Interviewer: The target is an Mce-associated membrane protein from Pseudonocardia: MYADFFRVSQDANAAPTARDWTAELRQLARGQALDAAVLDVQNYASLSARVDGRLGQAPAVDPAVPATNDKVSVLDCLDATGVRVLTADGRQLGDQANQSPRYRYRAEVVRDGDRWWVERAIPAPEEPC

The starting binder is a nanobody: DVQLVESGGGLVQPGGSLRLSCAASGDIFGSNFPGWYRQAPGKQRELVATILSSGRIIYADSVKGRFTISRDNAKNTVYLQMNSLRPEDTAVYYCNAPRLVARVIDGLYWGQGTLVTVSS

Structure prediction before any mutation:
Amino acid sequence: MYADFFRVSQDANAAPTARDWTAELRQLARGQALDAAVLDVQNYASLSARVDGRLGQAPAVDPAVPATNDKVSVLDCLDATGVRVLTADGRQLGDQANQSPRYRYRAEVVRDGDRWWVERAIPAPEEPC
Amino acid sequence: DVQLVESGGGLVQPGGSLRLSCAASGDIFGSNFPGWYRQAPGKQRELVATILSSGRIIYADSVKGRFTISRDNAKNTVYLQMNSLRPEDTAVYYCNAPRLVARVIDGLYWGQGTLVTVSS
């Protein structure tokens, strides 16, 4: 569930206007994770911008947060090296020189009935890894 | 939070000029790409011009050579000088001063904008 959510979020941010990404994200996430992913796509779309490149990942169950039958905490290390935000005509927006290319990302995956959902998904760019 | 107010729109004949102003209540230096966007009826919003924190300027190809973006840090204001206006420049013009944090856009809000109408 977490890997699928992250993949669809990246696909959406790479091509924000290609289709109704909210419908696909709603199959995988809810709560803060859904709201944040939808807002990201809407922001890129409203600026006619997109993300170029793919974030590297190293996801693991967070050893500091015991898993339960209904909740798993994920600790990830994202690698944004070479990942850029581009205008529609391919020019880079923003200067990102003051930001670590690798940073922590935390997610909570919760079970409701027989299904798992990504409930929270929060980047921590102040925490390099 | 930085509040932004657009002004300077109006009705102008083709070939005319307008100067738009974007006054900020907070420090616009915190933004990675303060700039101007526009949206014509039935069209998607597009970038018009932005000044990156590095000093590099990006213009849409449709306005290059006719529009000039500038900023006055003492007045916390970004300007768009629009010359040689054409009917296709008719749109609502918005300014924004977002940040880019972990490749994510932060601080983006779309207000009312300022209407520019270029008509005979």
């Amino acid at each position: 569930m977490y890997a699928d959510f992250f993949r669809v979020s990246q696909d959406a941010n790479a091509a924000p206007t290609a289709r109704d990404w909210t419908a696909e994200l709603r199959q995988l996430a809810r709560g803060q994770a859904l709201d944040a992913a939808v807002l990201d796509v809407q922001n890129y779309a409203s600026l006619s911008a997109r993300v170029d490149g793919r974030l590297g990942q190293a996801p693991a169950v967070d050893p500091a947060v015991p898993a339960t039958n209904d909740k798993v905490s994920v600790l990830d290390c994202l690698d944004a090296t070479g990942v850029r935000v581009l205008t529609a005509d391919g020019r880079q927006l923003g200067d990102q020189a003051n930001q670590s290319p690798r940073y922590r990302y935390r997610a909570e995956v919760v079970r409701d009935g027989d299904r798992w959902w990504v409930e929270r998904a929060i980047p921590a760019p102040e925490e390099p890894c | 939070d930085v509040q932004l107010v657009e002004s300077g729109g109006g009705l102008v004949q083709p070939g005319g000029s307008l100067r738009l102003s974007c006054a900020a209540s907070g420090d616009i230096f915190g933004s990675n790409f303060p700039g101007w966007y526009r949206q014509a009826p039935g069209k998607q919003r597009e970038l018009v011009a932005t000044i990156l924190s590095s000093g590099r300027i990006i213009y849409a190809d449709s306005v290059k050579g006719r529009f000039t973006i500038s900023r006055d840090n003492a007045k916390n204001t970004v300007y768009l000088q629009m010359n040689s206006l054409r009917p296709e420049d008719t749109a609502v013009y918005y300014c924004n001063a977002p940040r880019l944090v972990a490749r994510v856009i932060d601080g983006l809000y779309w207000g009312q904008g300022t209407l520019v109408t270029v008509s005979s």

Where do they meet?

Designer: The binder's CDR2 follows the target loop from R91 to D95. CDR3 reaches the target's Y103, P125 and N43–L47 helix, where framework residues also rest. Numbering is sequential along each chain, not by an antibody scheme. Every structure and outcome here is computed rather than measured.

Interviewer: Binder L52 grazes target Q92, G94 and D95, S53 hydrogen-bonds to D95, and Y59's backbone bonds to target R91. Can L52->I/S53->T/Y59->V out-bind the start?

Designer: No, a tie is predicted, so the start remains the parent sequence, the one we build on. I52 settles against G94 and D95, perhaps offsetting the bonds T53 loses. V59 keeps the backbone bond.

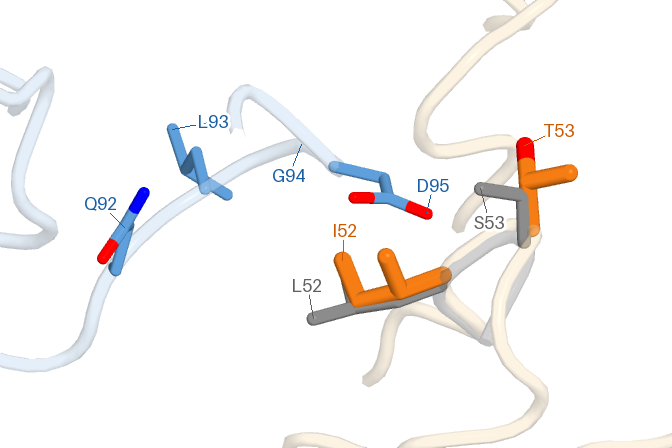
L52->I/S53->T beside target G94 and D95, with old side chains gray, new ones orange and target residues blue. These views use one predicted model apiece and draw its polar contacts as dashes; the text follows the consensus of the predictions, so the two can differ.

Interviewer: Binder S54 hydrogen-bonds to target D95, while N32 and V101 make only glancing contact. Which way does N32->D/S54->L/V101->L shift affinity?

Designer: Downward, in the prediction. The pose changes, with L54 against target F6, L55 and Y105. Leucine may prefer that greasier patch.

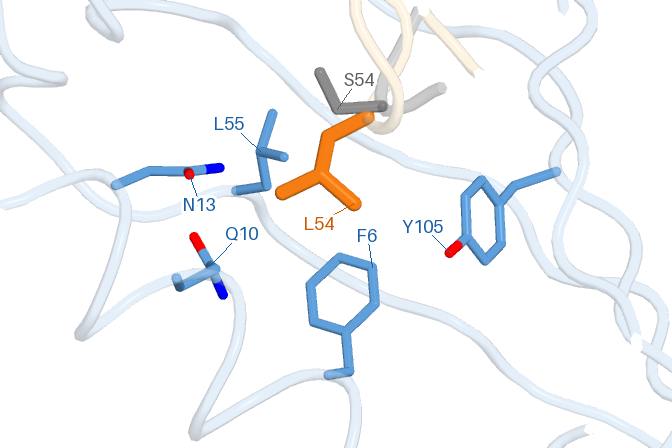
S54->L near target F6, L55 and Y105, with the old binder laid onto the new pose.

Interviewer: Binder F33 rests on target L47 and L93, and S54 bonds to D95. What would you anticipate from F33->V/S54->T?

Designer: A decline in predicted binding. The smaller V33 touches L93 and G94 but misses L47, and T54 loses the backbone bond to D95. Either loss could matter.

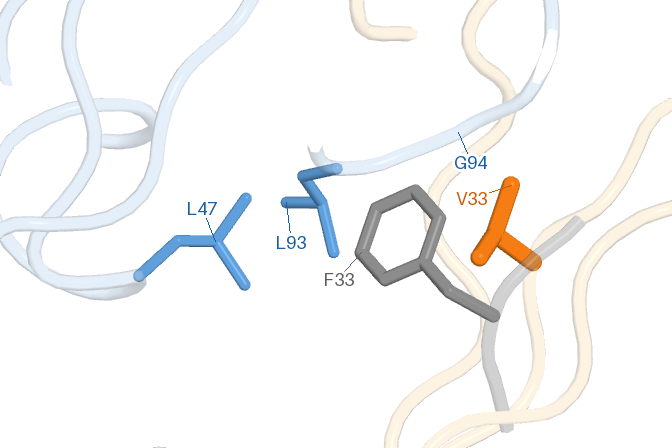
F33->V beside target L47, L93 and G94.

Interviewer: Binder A102 touches target Y103 and P125, R103 bonds to target A80, V83 and Q96, and S54 holds D95. Does S54->G/A102->N/R103->G leave binding unchanged?

Designer: No, predicted binding drops sharply, and no reliable pose emerges. The glycines may loosen the loops together, but no substitution is isolated.

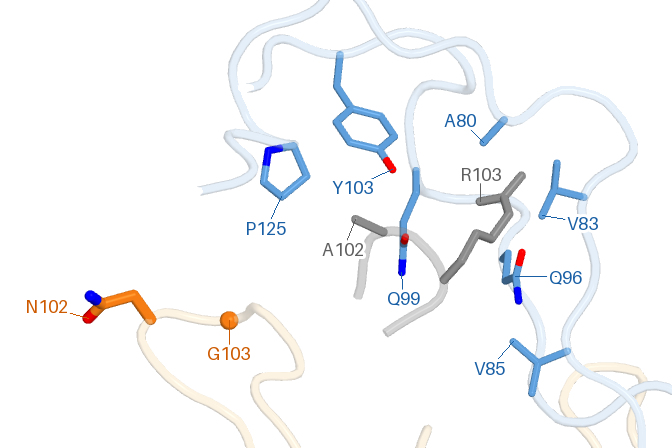
R103->G/A102->N laid onto the earlier pose, near target A80, V83 and Y103.

Interviewer: Binder S53 bonds to target D95, and V101 brushes target Q99 and P125. Imagine a candidate differing only by S53->K/V101->Q. How does it compare?

Designer: Its computed affinity is far lower, and its placement uncertain. Lysine's charge complements aspartate, but it may be too long for serine's spot.

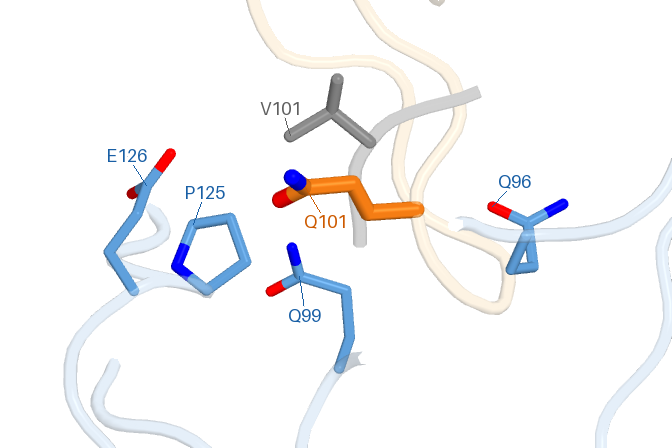
V101->Q near target Q99, P125 and E126.

Interviewer: Binder V104 skims target D40 and Y44, while S54 and R103 make the bonds described. Can S54->Y/R103->L/V104->I beat the parent sequence?

Designer: No, it is predicted to fall far short. Lost polar bonds could contribute, though there is no dependable pose to inspect.

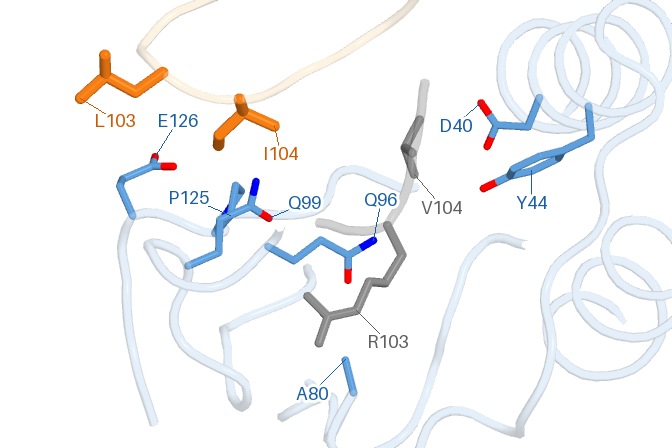
R103->L/V104->I laid onto the earlier pose, near target D40, Y44 and Q96.

Interviewer: Binder L108 lies against target N43 and L47, while L52 and V104 touch lightly. Where does L52->T/V104->F/L108->T move affinity?

Designer: Steeply downward, as modelled, with no settled pose. Threonine at 108 may cover the helix poorly, or phenylalanine may crowd its neighbours.

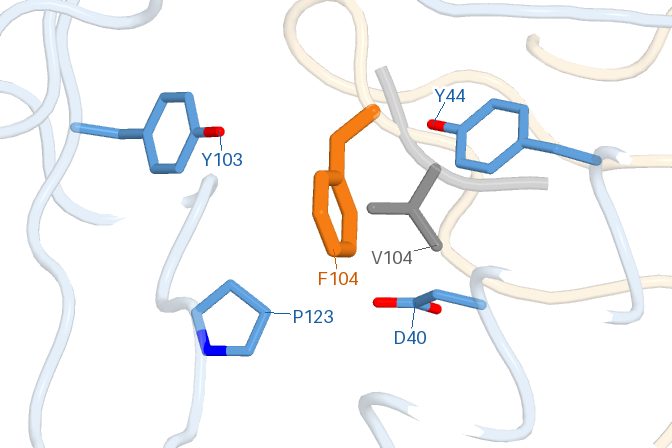
V104->F among target D40, Y44, Y103 and P123.

Interviewer: What do you expect from L52->T/S54->R, replacing the binder's light touch on target Q92, G94 and D95 and a serine bonded to D95?

Designer: A predicted improvement, and this becomes the parent sequence. T52 has no stable contact and R54 only grazes D95, while binder L100 gains D95 and I105 gains target V85. Charge attraction may help, but the contacts don't clearly explain the gain.

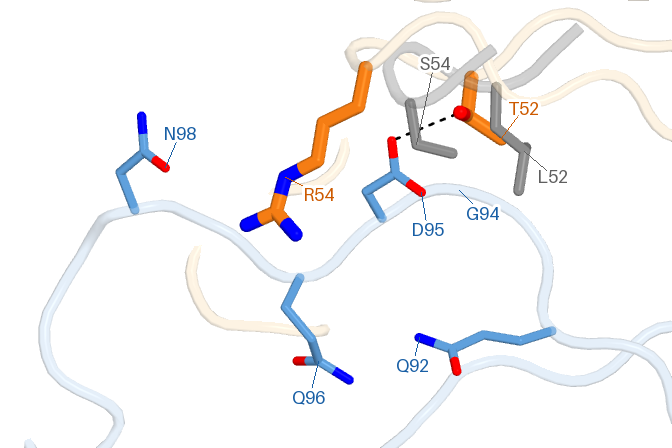
L52->T/S54->R near target G94, D95 and Q96.

Interviewer: Binder F33 now covers target L93 and G94, I57 has no steady partner, and R103 just brushes target V83 and Q96. Is binding unchanged by F33->T/I57->T/R103->G?

Designer: No, predicted binding goes down. T33 keeps only G94, G103's backbone bonds to target Y44, and binder A102 loses its bond to target Q99. Reduced hydrophobic contact at 33 may contribute.

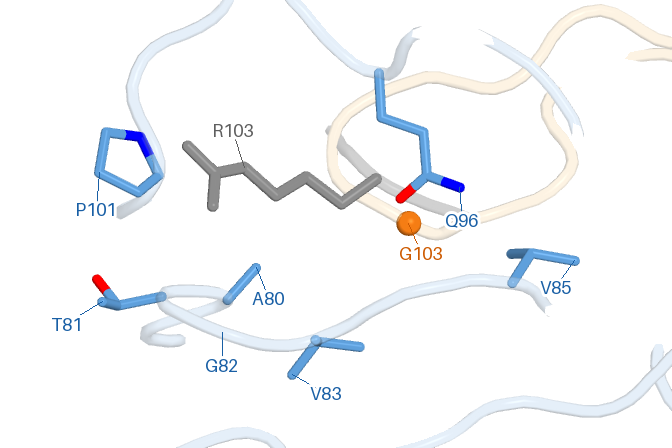
R103->G near target A80, V83 and Q96.

Interviewer: Binder P98 grazes target L47, while A102 bonds to target Q99 and touches Y103 and P125. How would a P98->V/A102->N version compare?

Designer: Its predicted affinity is higher, so both substitutions carry forward. V98 still only grazes L47, but N102 hydrogen-bonds to the target backbone at S100 and P125, and binder R99 gains a salt bridge to target E126. These polar links plausibly secure CDR3.

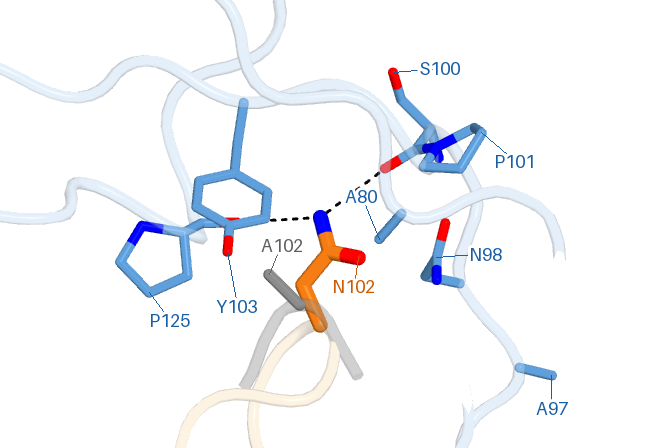
A102->N beside target S100, Y103 and P125.

Interviewer: Binder F33 covers target L93 and G94, R103 contacts target Y44, A80, V83 and Q96, and D106 sits near target E126. Can F33->I/R103->G/D106->T out-bind this parent sequence?

Designer: Yes, the prediction says it can, and it becomes the new parent sequence. I33 touches G94, G103 keeps the backbone bond to Y44, and binder T52 and S53 engage target D95. T106 probably relieves repulsion from E126, though its share isn't isolated.

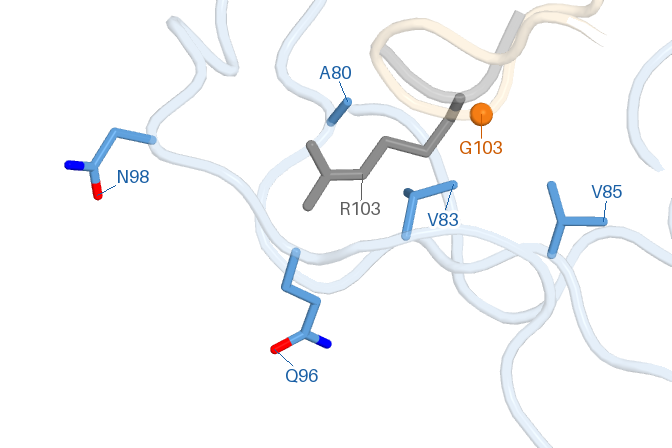
R103->G beside target A80, V83, V85 and Q96.

Interviewer: Binder R56 bonds to the target backbone at Q92 and G94, V98 meets target L47, and I105 meets N43 and Y44. Predict the direction for R56->K/V98->N/I105->E.

Designer: Far downward in computed affinity, without a trustworthy pose. Polar replacements probably suit the helix's leucine and tyrosine poorly.

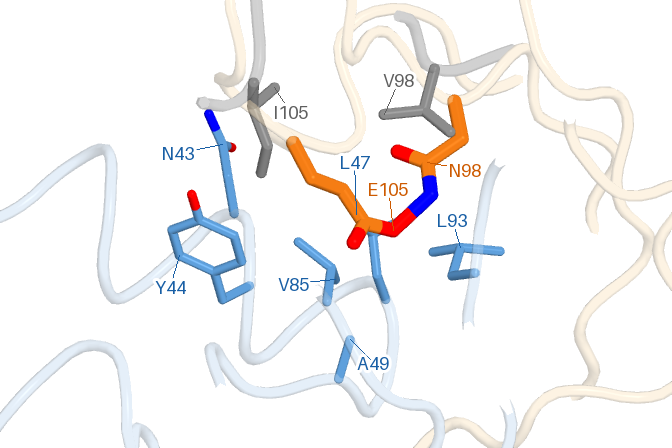
I105->E/V98->N laid onto the earlier pose, near target N43, Y44 and L47.

Interviewer: Binder S53 bonds to target D95, V104 now rests on target Y103 and P125, and I105 covers the helix. What do you anticipate from S53->R/V104->Y/I105->S?

Designer: A large predicted decline, with the placement unresolved. Arginine and tyrosine may be too bulky, while serine offers the helix little hydrophobic surface.

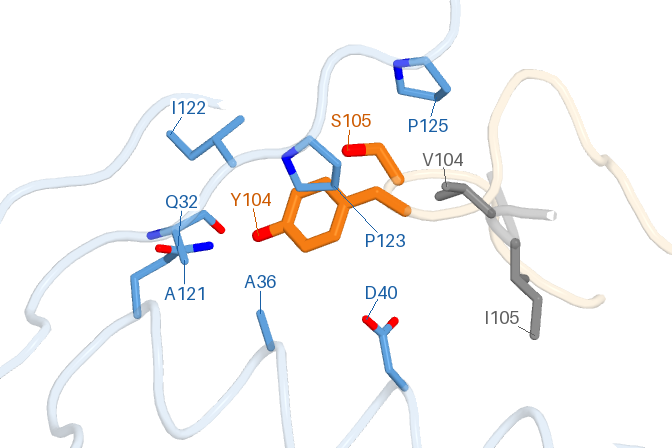
V104->Y/I105->S laid onto the earlier pose, near target D40, P123 and P125.

Interviewer: Binder L100 contacts target V85 and L93, N102 bonds to the target backbone, and L108 covers target N43 and L47. Does L100->M/N102->Y/L108->T leave binding as it is?

Designer: No, modelled binding falls steeply, and no convincing pose appears. Tyrosine probably cannot reproduce asparagine's bonds, and either leucine may be missed.

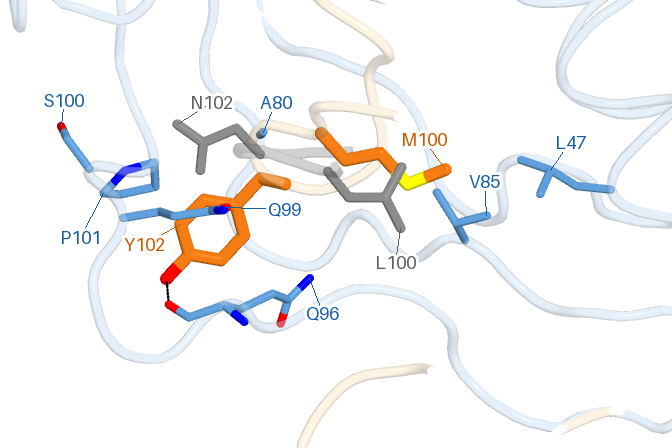
N102->Y/L100->M near target V85, Q99, S100 and P101.

Interviewer: Binder N96 skims target L47, with L108 on the same helix and S53 bonded to target D95. How would S53->Q/N96->R/L108->V compare?

Designer: Much lower affinity is predicted, again with an uncertain pose. Glutamine may overshoot D95, arginine may crowd the helix, or valine may not reach it.

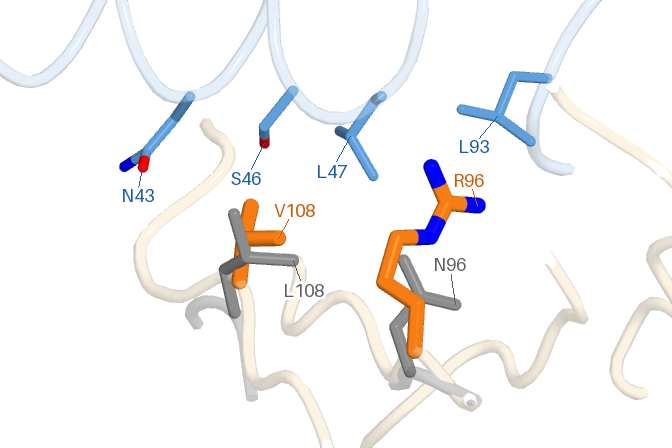
L108->V/N96->R laid onto the earlier pose, near target N43, S46 and L47.

Interviewer: Binder T52 lies against target G94 and D95, and both T52 and S53 hydrogen-bond to D95. Can T52->S/S53->T out-bind the parent sequence?

Designer: No, it falls far short in the prediction. S52 touches only G94, T53 scarcely reaches D95, and CDR3 loses its salt bridge to target E126 and its bond to P125. Hydroxyl placement seems important here, although T53 was tolerated with different neighbours earlier.

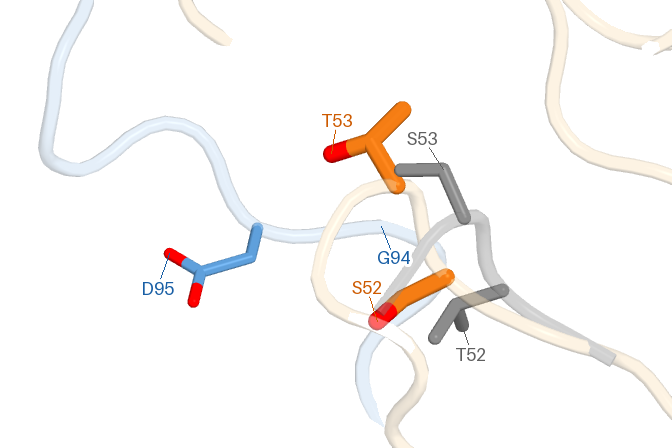
T52->S/S53->T beside target G94 and D95.

Interviewer: Which candidate is best overall?

Designer: The one carrying F33->I/L52->T/S54->R/P98->V/A102->N/R103->G/D106->T. It is predicted to bind far better than the start, with a confidently modelled interface: DVQLVESGGGLVQPGGSLRLSCAASGDIFGSNIPGWYRQAPGKQRELVATITSRGRIIYADSVKGRFTISRDNAKNTVYLQMNSLRPEDTAVYYCNAVRLVNGVITGLYWGQGTLVTVSS

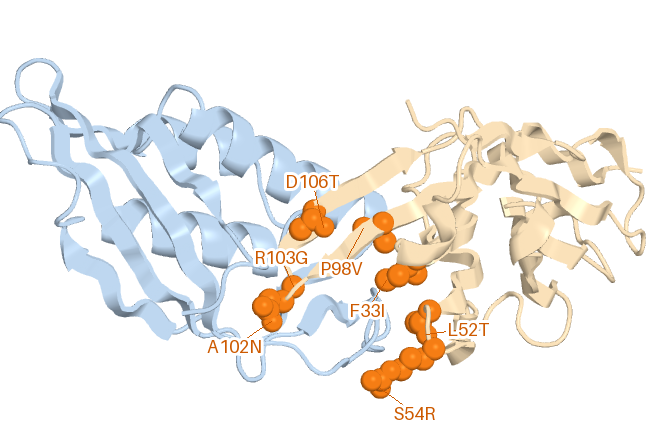
The final complex, with the target pale blue, the binder pale orange and side chains differing from the start as orange spheres.

Interviewer: What does this target want from a binder?

Designer: The predictions favor small hydroxyl side chains, binder T52 and S53, at target D95, with binder R56 bonding to the nearby backbone. They favor hydrophobic cover for the target helix from binder Y37, V98, I105, L108 and W110, and binder L100 against target V85 and L93. Around target P125 and E126, they favor the binder's backbone-bonding N102, compact V104, positive R99 and neutral T106. Binder position 103 can manage with backbone alone in this setting.

They disfavor candidates with long side chains at binder position 53, aromatics at 102 or 104, polar residues at 98 or 105, or a shortened 108. Because the substitutions come in groups, each single-position preference remains an inference.